# Nanobody design against a bacterial cupin type-2 domain-containing protein

The target was a bacterial cupin type-2 domain-containing protein.

Target sequence: MSKPILNLDEVELAPMGFPVPDAQAARFGASFGQIGTVVGAQKLGYNLTVVPAGKRAFPLHNHRVNEEMFFILEGRGEVRIGTQTHPIRRGDVIACPPGGVDTAHQIINTGDSDLRYLAVSTKMSPEICDYPDSGKFGVMAIAPGADGKPDIFRYVSRPGTSLDYWDGE

Starting nanobody, numbered sequentially along the chain: QVQLVESGGGLVQPGRSLRLSCAASGYISDDVPMAWYRQAPGKQRELVASIIGEDYTYYADSVKGRFTISRDNGKNTVYLQMNSLKPEDTAVYYCNVFFGEYWGQGTQVTVSS

Predicted structure:
């Protein structure tokens, strides 16, 4: 890392690192460019997200721990927040504070050109996300490992597999 | 932070094989995606292959049947076996973990007569 400044024109975009199955590919797709890690961010994560027309980058989800903010740089669309939908356009700033399913959000490109936005979040660990459209939850933790380097734990599931605290003890 | 070290690149003739390795530091649970991307000069970085767990895999159409991604869950290592290499496969190959959050420095693969 050579300096704490990066122009968005210089951001390297890459598609998502896991497959969008064919059945979902009509509705989901995005490219992402890391900014925070390039410029030396420590407590905030931030990236450039580019969503083609008609698509969305992620399922509707909330964060129980981390706060997100989105700044719309180009294009137009909608954002789902809880059970409501709001139009968005260039210049809009969207707050996504931590909370339950009533705070879940999803940005959708309903326009006819690329929707580009800056995504910013806190990077607190552990984290719990809910996915109201599919009834799933996810847990994620990044913690110091045995050698002092970070370990990454992630697990996605549905309620109904909870065990009694004493089961197997 | 997760550190990623790629190895196994080099210069090879068309039709030959290479095996790339990427060693990640720390523990990475099975549900965390690991992937190989590549970037040729003047082109955008593209996803080549990805894996979740041991056998939930994805391949770009241009490499299906020729490349195989695999993961050693006990050692946080992901491999890319590249068979029947073509000049079009010439690129810097990058290892990636956790939805694009962590990247390696890259390893050059050159396929040339």
């Amino acid at each position: 890392m050579s300096k704490p400044i990066l122009n968005l024109d210089e951001v390297e975009l890459a598609p998502m690192g896991f497959p969008v199955p064919d059945a979902q590919a009509a509705r989901f797709g995005a490219s992402f460019g890391q900014i925070g890690t390039v410029v030396g961010a420590q407590k905030l994560g931030y990236n450039l997200t580019v969503v083609p027309a008609g698509k969305r980058a992620f399922p509707l989800h909330n964060h129980r721990v981390n706060e997100e903010m989105f700044f719309i740089l180009e294009g137009r669309g909608e954002v789902r927040i809880g059970t409501q939908t709001h139009p968005i356009r260039r210049g809009d700033v969207i707050a996504c504070p931590p909370g339950g399913v009533d705070t879940a959000h999803q940005i959708i490109n309903t326009g006819d050109s690329d929707l580009r936005y800056l995504a910013v979040s806190t990077k607190m660990s552990p984290e719990i996300c809910d996915y109201p459209d599919s009834g799933k939850f996810g847990v994620m933790a990044i913690a110091p490992g045995a050698d002092g380097k970070p370990d990454i734990f992630r697990y996605v599931s549905r309620p109904g597999t909870s065990l009694d605290y004493w089961d197997g003890e | 932070q997760v550190q990623l070290v790629e190895s196994g690149g080099g210069l090879v003739q068309p039709g030959r094989s290479l095996r790339l390795s990427c060693a990640a530091s720390g523990y990475i649970s099975d549900d965390v995606p690991m992937a190989w991307y590549r970037q040729a000069p003047g082109k955008q970085r593209e996803l080549v292959a990805s894996i979740i767990g041991e056998d939930y895999t994805y391949y770009a159409d241009s490499v299906k049947g020729r490349f195989t991604i695999s993961r050693d869950n006990g050692k946080n290592t992901v491999y890319l076996q590249m068979n029947s290499l073509k000049p079009e496969d010439t690129a810097v190959y990058y290892c990636n973990v956790f939805f694009g959050e962590y990247w390696g420095q890259g390893t050059q693969v050159t396929v040339s007569s």

All structures and shifts in binding were computed, not measured.

## Trial 1: Gly100 and Glu101

In the binder's CDR3, glycine 100 was changed to threonine and glutamate 101 to histidine. Gly100 had grazed target Gln34, while Glu101 had formed a salt bridge with target Lys123. Predicted affinity decreased sharply from the starting design, which remained the running best. No reliable pose emerged, leaving the cause unclear.

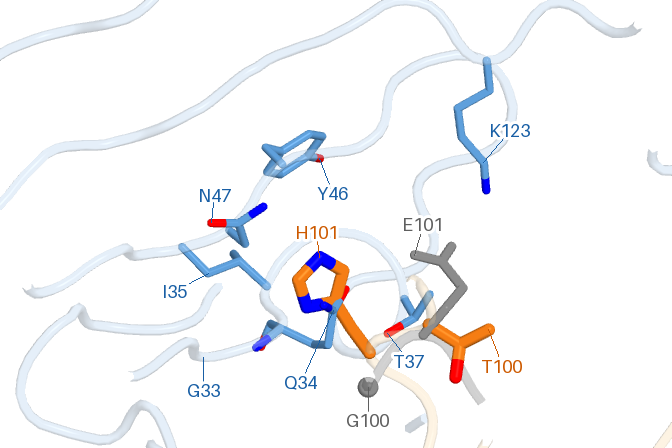
Glycine 100 to threonine and glutamate 101 to histidine, laid onto the earlier pose, with old side chains gray, new ones orange and target residues, including Gln34 and Lys123, blue. In every panel, a dashed line is a polar contact in that particular model; the text follows the consensus of the predictions, so the two can differ.

## Trial 2: Tyr27, Ser29 and Val32

The changes, all in CDR1, were tyrosine 27 to leucine, serine 29 to aspartate and valine 32 to proline. Tyr27 and Ser29 had paired backbone to backbone with target Ile152, and Val32 had rested on target Ile152 and Arg154. The variant ranked far worse and could not be placed confidently. Proline may have distorted the segment pairing with this target strand.

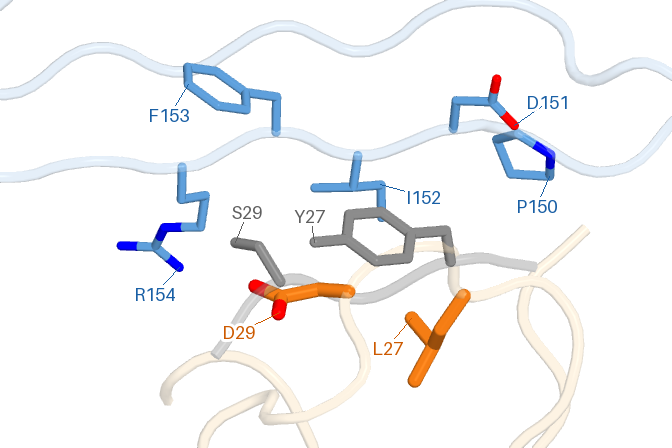
Tyrosine 27 to leucine and serine 29 to aspartate, beside target Pro150 through Arg154.

## Trial 3: Ser29 and Gly100

Serine 29 went to tryptophan and glycine 100 to threonine. Ser29 had touched target Phe153 and hydrogen-bonded to the backbone of target Arg154, while Gly100 had made little contact. The pair was predicted to impair binding severely. The pose was uncertain, but either site may have lacked room for more bulk.

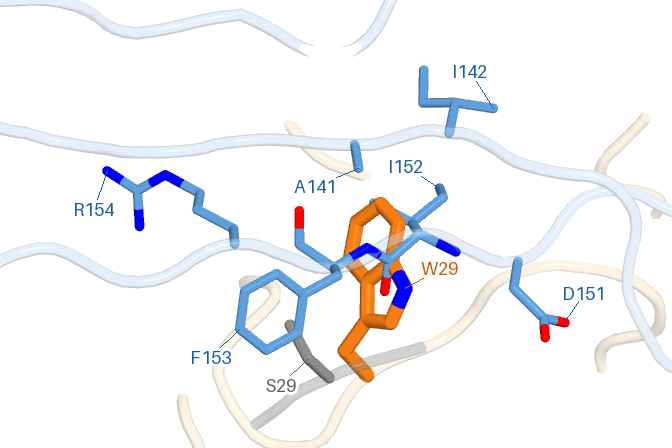
Serine 29 to tryptophan, overlaid on the earlier pose near target Ile152, Phe153 and Arg154.

## Trial 4: Ser29, Ser50 and Phe99

This trial changed serine 29 to leucine, serine 50 to threonine and phenylalanine 99 to tryptophan. On the target, Ser29 had bonded to the Arg154 backbone, Ser50 to the Gly17 backbone, and Phe99 had contacted Phe18 and Arg154. The result was expected to be a much weaker binder. Every replacement was larger, though without a dependable pose, crowding was only a guess.

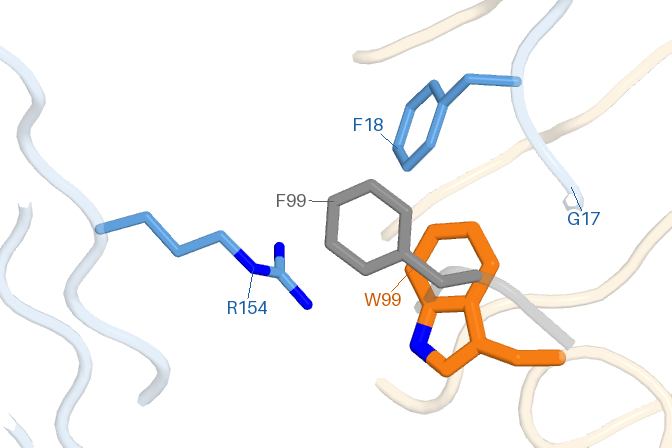
Phenylalanine 99 to tryptophan, with target Gly17, Phe18 and Arg154.

## Trial 5: Gly26, Tyr27 and Asp31

Glycine 26 was changed to lysine, tyrosine 27 to arginine and aspartate 31 to glutamine. Gly26 had skimmed target Pro150, Tyr27 had leaned on target Asp151, and Asp31 had engaged target Arg154 through Val156. Predicted affinity decreased. The modelled complex was too uncertain to explain why.

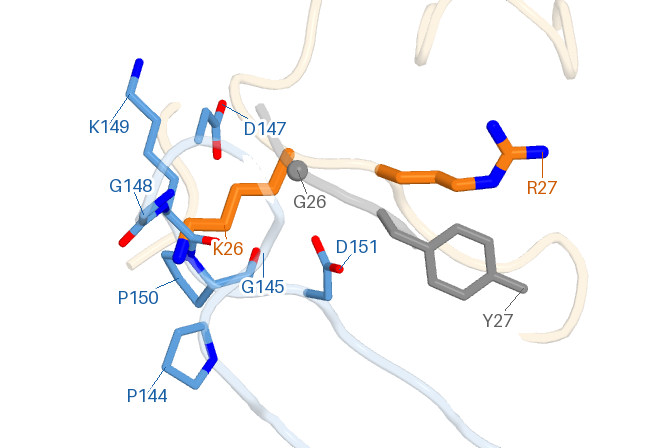
Glycine 26 to lysine and tyrosine 27 to arginine, laid onto the earlier pose near target Asp147, Pro150 and Asp151.

## Trial 6: Tyr27, Ser29 and Phe99

Tyrosine 27 went to isoleucine, serine 29 to glutamate and phenylalanine 99 to lysine. The first two had lined the target strand around Ile152, and Phe99 had met target Phe18 and Arg154. These changes were predicted to diminish binding greatly. No trustworthy pose resulted, although lysine would plausibly be unwelcome beside the target's positive Arg154.

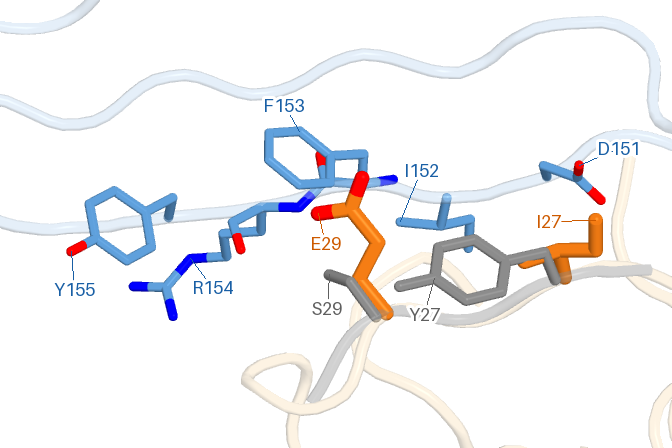
Tyrosine 27 to isoleucine and serine 29 to glutamate, overlaid on the earlier pose along target Asp151 through Tyr155.

## Trial 7: Tyr27, Ser50 and Phe98

The changes were tyrosine 27 to isoleucine, serine 50 to isoleucine and phenylalanine 98 to leucine. The old residues had contacted target Asp151, Gly17 and Met140, respectively. This variant ranked far worse, and its placement was unresolved. Losing the Ser50 hydroxyl, a likely partner for the target backbone, may have contributed.

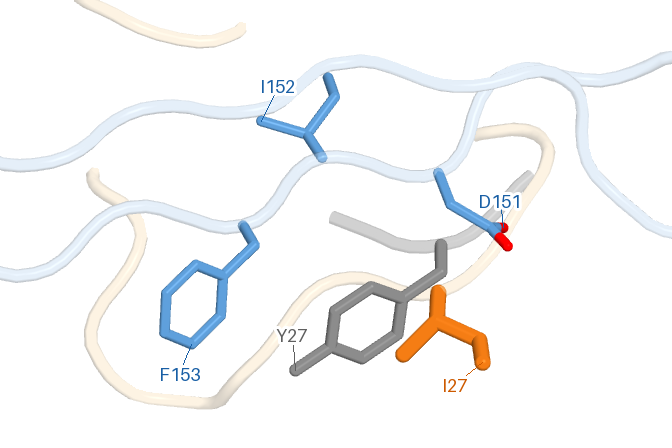
Tyrosine 27 to isoleucine, with target Asp151, Ile152 and Phe153.

## Trial 8: Tyr27, Asp31 and Val32

Tyrosine 27 was changed to arginine, aspartate 31 to methionine and valine 32 to isoleucine. All had lain along the target strand from Asp151 to Val156. Predicted affinity was essentially unchanged, so the starting design stayed the running best.

Arg27 kept the backbone pairing with target Ile152 and extended it to Pro150. Ile32 retained valine's contacts, while Met31 only brushed target Arg154. Gains and losses may have cancelled, and the backbone at position 27 seemed to matter more than its ring.

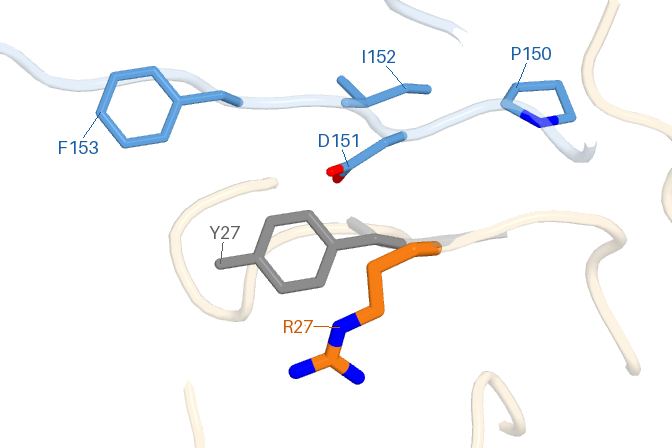
Tyrosine 27 to arginine, with target Pro150 through Phe153.

## Trial 9: Tyr56, Gly100 and Glu101

Tyrosine 56 went to glycine, glycine 100 to proline and glutamate 101 to methionine. Tyr56 had lightly touched target Pro19 and Pro21, Gly100 had grazed target Gln34, and Glu101 had held the salt bridge to target Lys123. The combination was predicted to boost binding greatly and became the running best.

Pro100 settled against target Ile142 and Ile152. Met101 lay on target Gln34 and bonded to it through its own backbone, while Gly56 made no lasting contact. Binder Phe98 moved from target Met140 to Met16 and Phe18. Better hydrophobic packing and a stiffer CDR3 probably outweighed the lost salt bridge, but no change was tested alone.

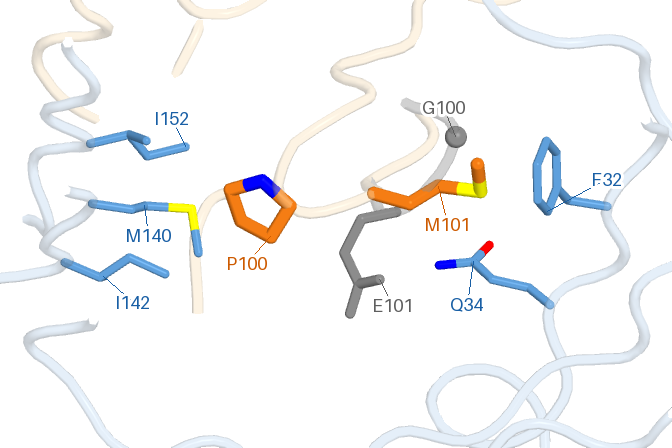
Glycine 100 to proline and glutamate 101 to methionine, with the old binder laid onto the new pose near target Gln34, Ile142 and Ile152.

## Trial 10: Tyr27, Ser29 and Phe99

This trial changed tyrosine 27 to arginine, serine 29 to methionine and phenylalanine 99 to tyrosine. Tyr27 and Ser29 had paired with the target strand, and Phe99 had touched target Phe18, Phe58 and Arg154. Predicted affinity decreased steeply from the running best.

The backbone pairing survived, but Met29 lacked serine's hydrogen bond to target Arg154, and Tyr99 turned to target Met140. Binder Asp31 also lost its packing on target Arg154 and Tyr155 and its bond to Val156. Loosening at this end of the strand was a plausible cause.

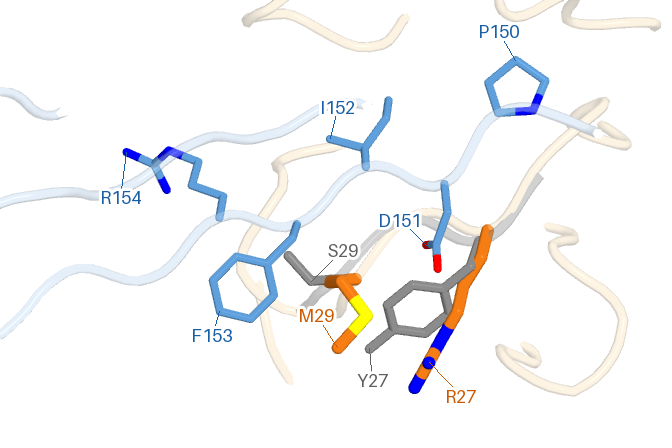
Tyrosine 27 to arginine and serine 29 to methionine, along target Pro150 through Arg154.

## Trial 11: Ile28, Val97 and Pro100

Isoleucine 28 went to tryptophan, valine 97 to lysine and proline 100 to tryptophan. All had touched target Ile152, Val97 only faintly, and Pro100 had also met target Ile142. The variant was expected to be a far weaker binder. It gave no convincing pose, but large rings and a charge probably suited this nonpolar patch poorly.

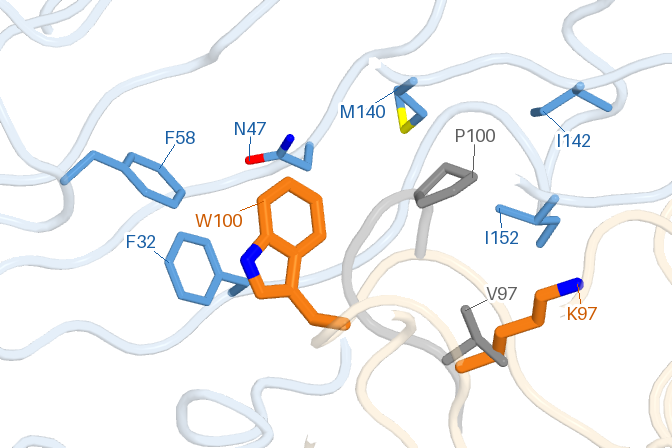
Valine 97 to lysine and proline 100 to tryptophan, overlaid on the earlier pose near target Met140, Ile142 and Ile152.

## Trial 12: Asp30, Ile52 and Phe99

The changes were aspartate 30 to serine, isoleucine 52 to methionine and phenylalanine 99 to leucine. In the running best, only Phe99 among these had held steady contacts, with target Phe18, Phe58 and Arg154. The set was predicted to improve binding and was carried forward.

Met52 reached target Phe18 and Pro19, Leu99 kept contact with Phe18, and Ser30 stayed unengaged. Flexible methionine may have fitted this nonpolar loop better, though its contribution was not isolated.

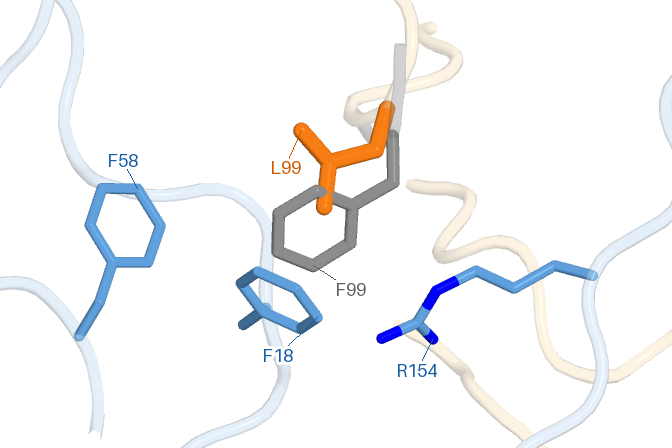
Phenylalanine 99 to leucine, with target Phe18, Phe58 and Arg154.

## Trial 13: Ser29, Val32 and Phe98

Serine 29, valine 32 and phenylalanine 98 were each changed to tyrosine. Ser29 had bonded to the target strand, Val32 had touched target Ile152, and Phe98 had nestled among target Met16, Gly17, Phe18 and Phe32. The design ranked far worse. No pose was credible, so crowding in CDR1 or a buried hydroxyl at position 98 remained conjecture.

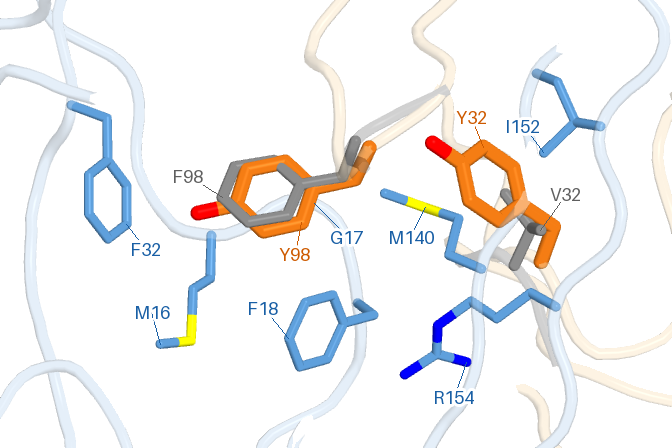
Valine 32 and phenylalanine 98 each to tyrosine, with target Met16, Phe18, Phe32 and Ile152.

## Trial 14: Gly26, Pro33 and Ala35

Glycine 26 went to lysine, proline 33 to phenylalanine and alanine 35 to proline. Gly26 had skimmed target Pro150 and Asp151, Pro33 had rested on target Phe18, and Ala35 had grazed target Gly17. The changes were predicted to impair binding heavily.

Phe33 contacted target Phe18 and Pro35 met target Gly17, while Lys26 found no stable partner. The binder shifted, and its Val2 lost target Pro150 and Ile152. Accommodating the new residues may have disturbed the overall fit.

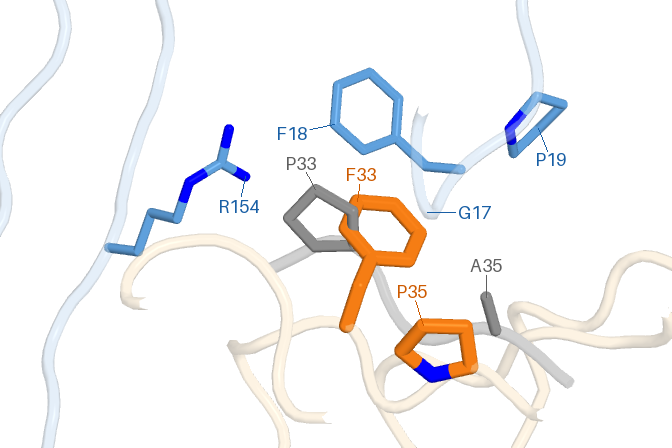
Proline 33 to phenylalanine and alanine 35 to proline, with target Gly17, Phe18 and Pro19.

## Trial 15: Met34 and Ile51

Methionine 34 was changed to arginine and isoleucine 51 to valine. Met34 had made no persistent contact, and Ile51 had just reached target Pro19. Predicted affinity increased, and both changes were kept.

Neither position gained contacts, although binder Arg45 now touched target Ala14. The contacts did not clearly explain the gain, which may have been indirect.

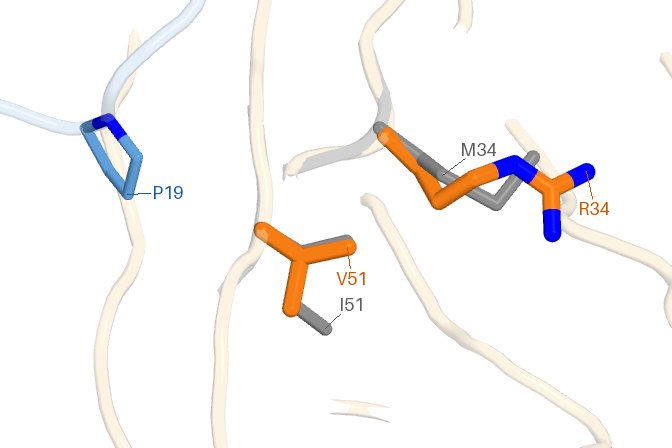
Methionine 34 to arginine and isoleucine 51 to valine, with target Pro19.

## The overall best design

The best design combined the changes from trials 9, 12 and 15 and was expected to be a much stronger binder than the start, with a confidently modelled interface.

Final sequence: QVQLVESGGGLVQPGRSLRLSCAASGYISSDVPRAWYRQAPGKQRELVASVMGEDGTYYADSVKGRFTISRDNGKNTVYLQMNSLKPEDTAVYYCNVFLPMYWGQGTQVTVSS

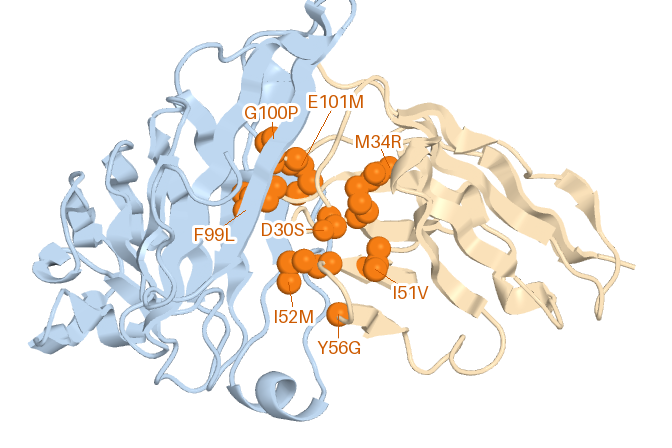
The whole final complex, with the target pale blue, the binder pale orange and side chains differing from the start as orange spheres.

## What this target wants from a binder

The predictions favored a CDR1 running along the target strand from Asp151 to Val156, paired through the backbones of binder residues 27 and 29. Position 27 tolerated arginine in one combination, whereas every variant replacing small, polar Ser29 ranked far worse, always alongside other changes.

At the target's Ala14 to Pro19 loop, they favored hydroxyls at binder Tyr37 and Ser50 for backbone hydrogen bonds, with nonpolar Pro33 and Met52 against target Phe18. In CDR3, they favored hydrophobic residues: Phe98 against target Met16, Phe18 and Phe32, Leu99 by target Arg154, compact Pro100 on target Met140, Ile142 and Ile152, and Met101 over target Phe32 and Gln34. The salt bridge to target Lys123 appeared dispensable.

The predictions disfavored combinations that enlarged Ser29 or Ser50, replaced Pro33 or Phe98, or brought lysine or tryptophan into CDR3.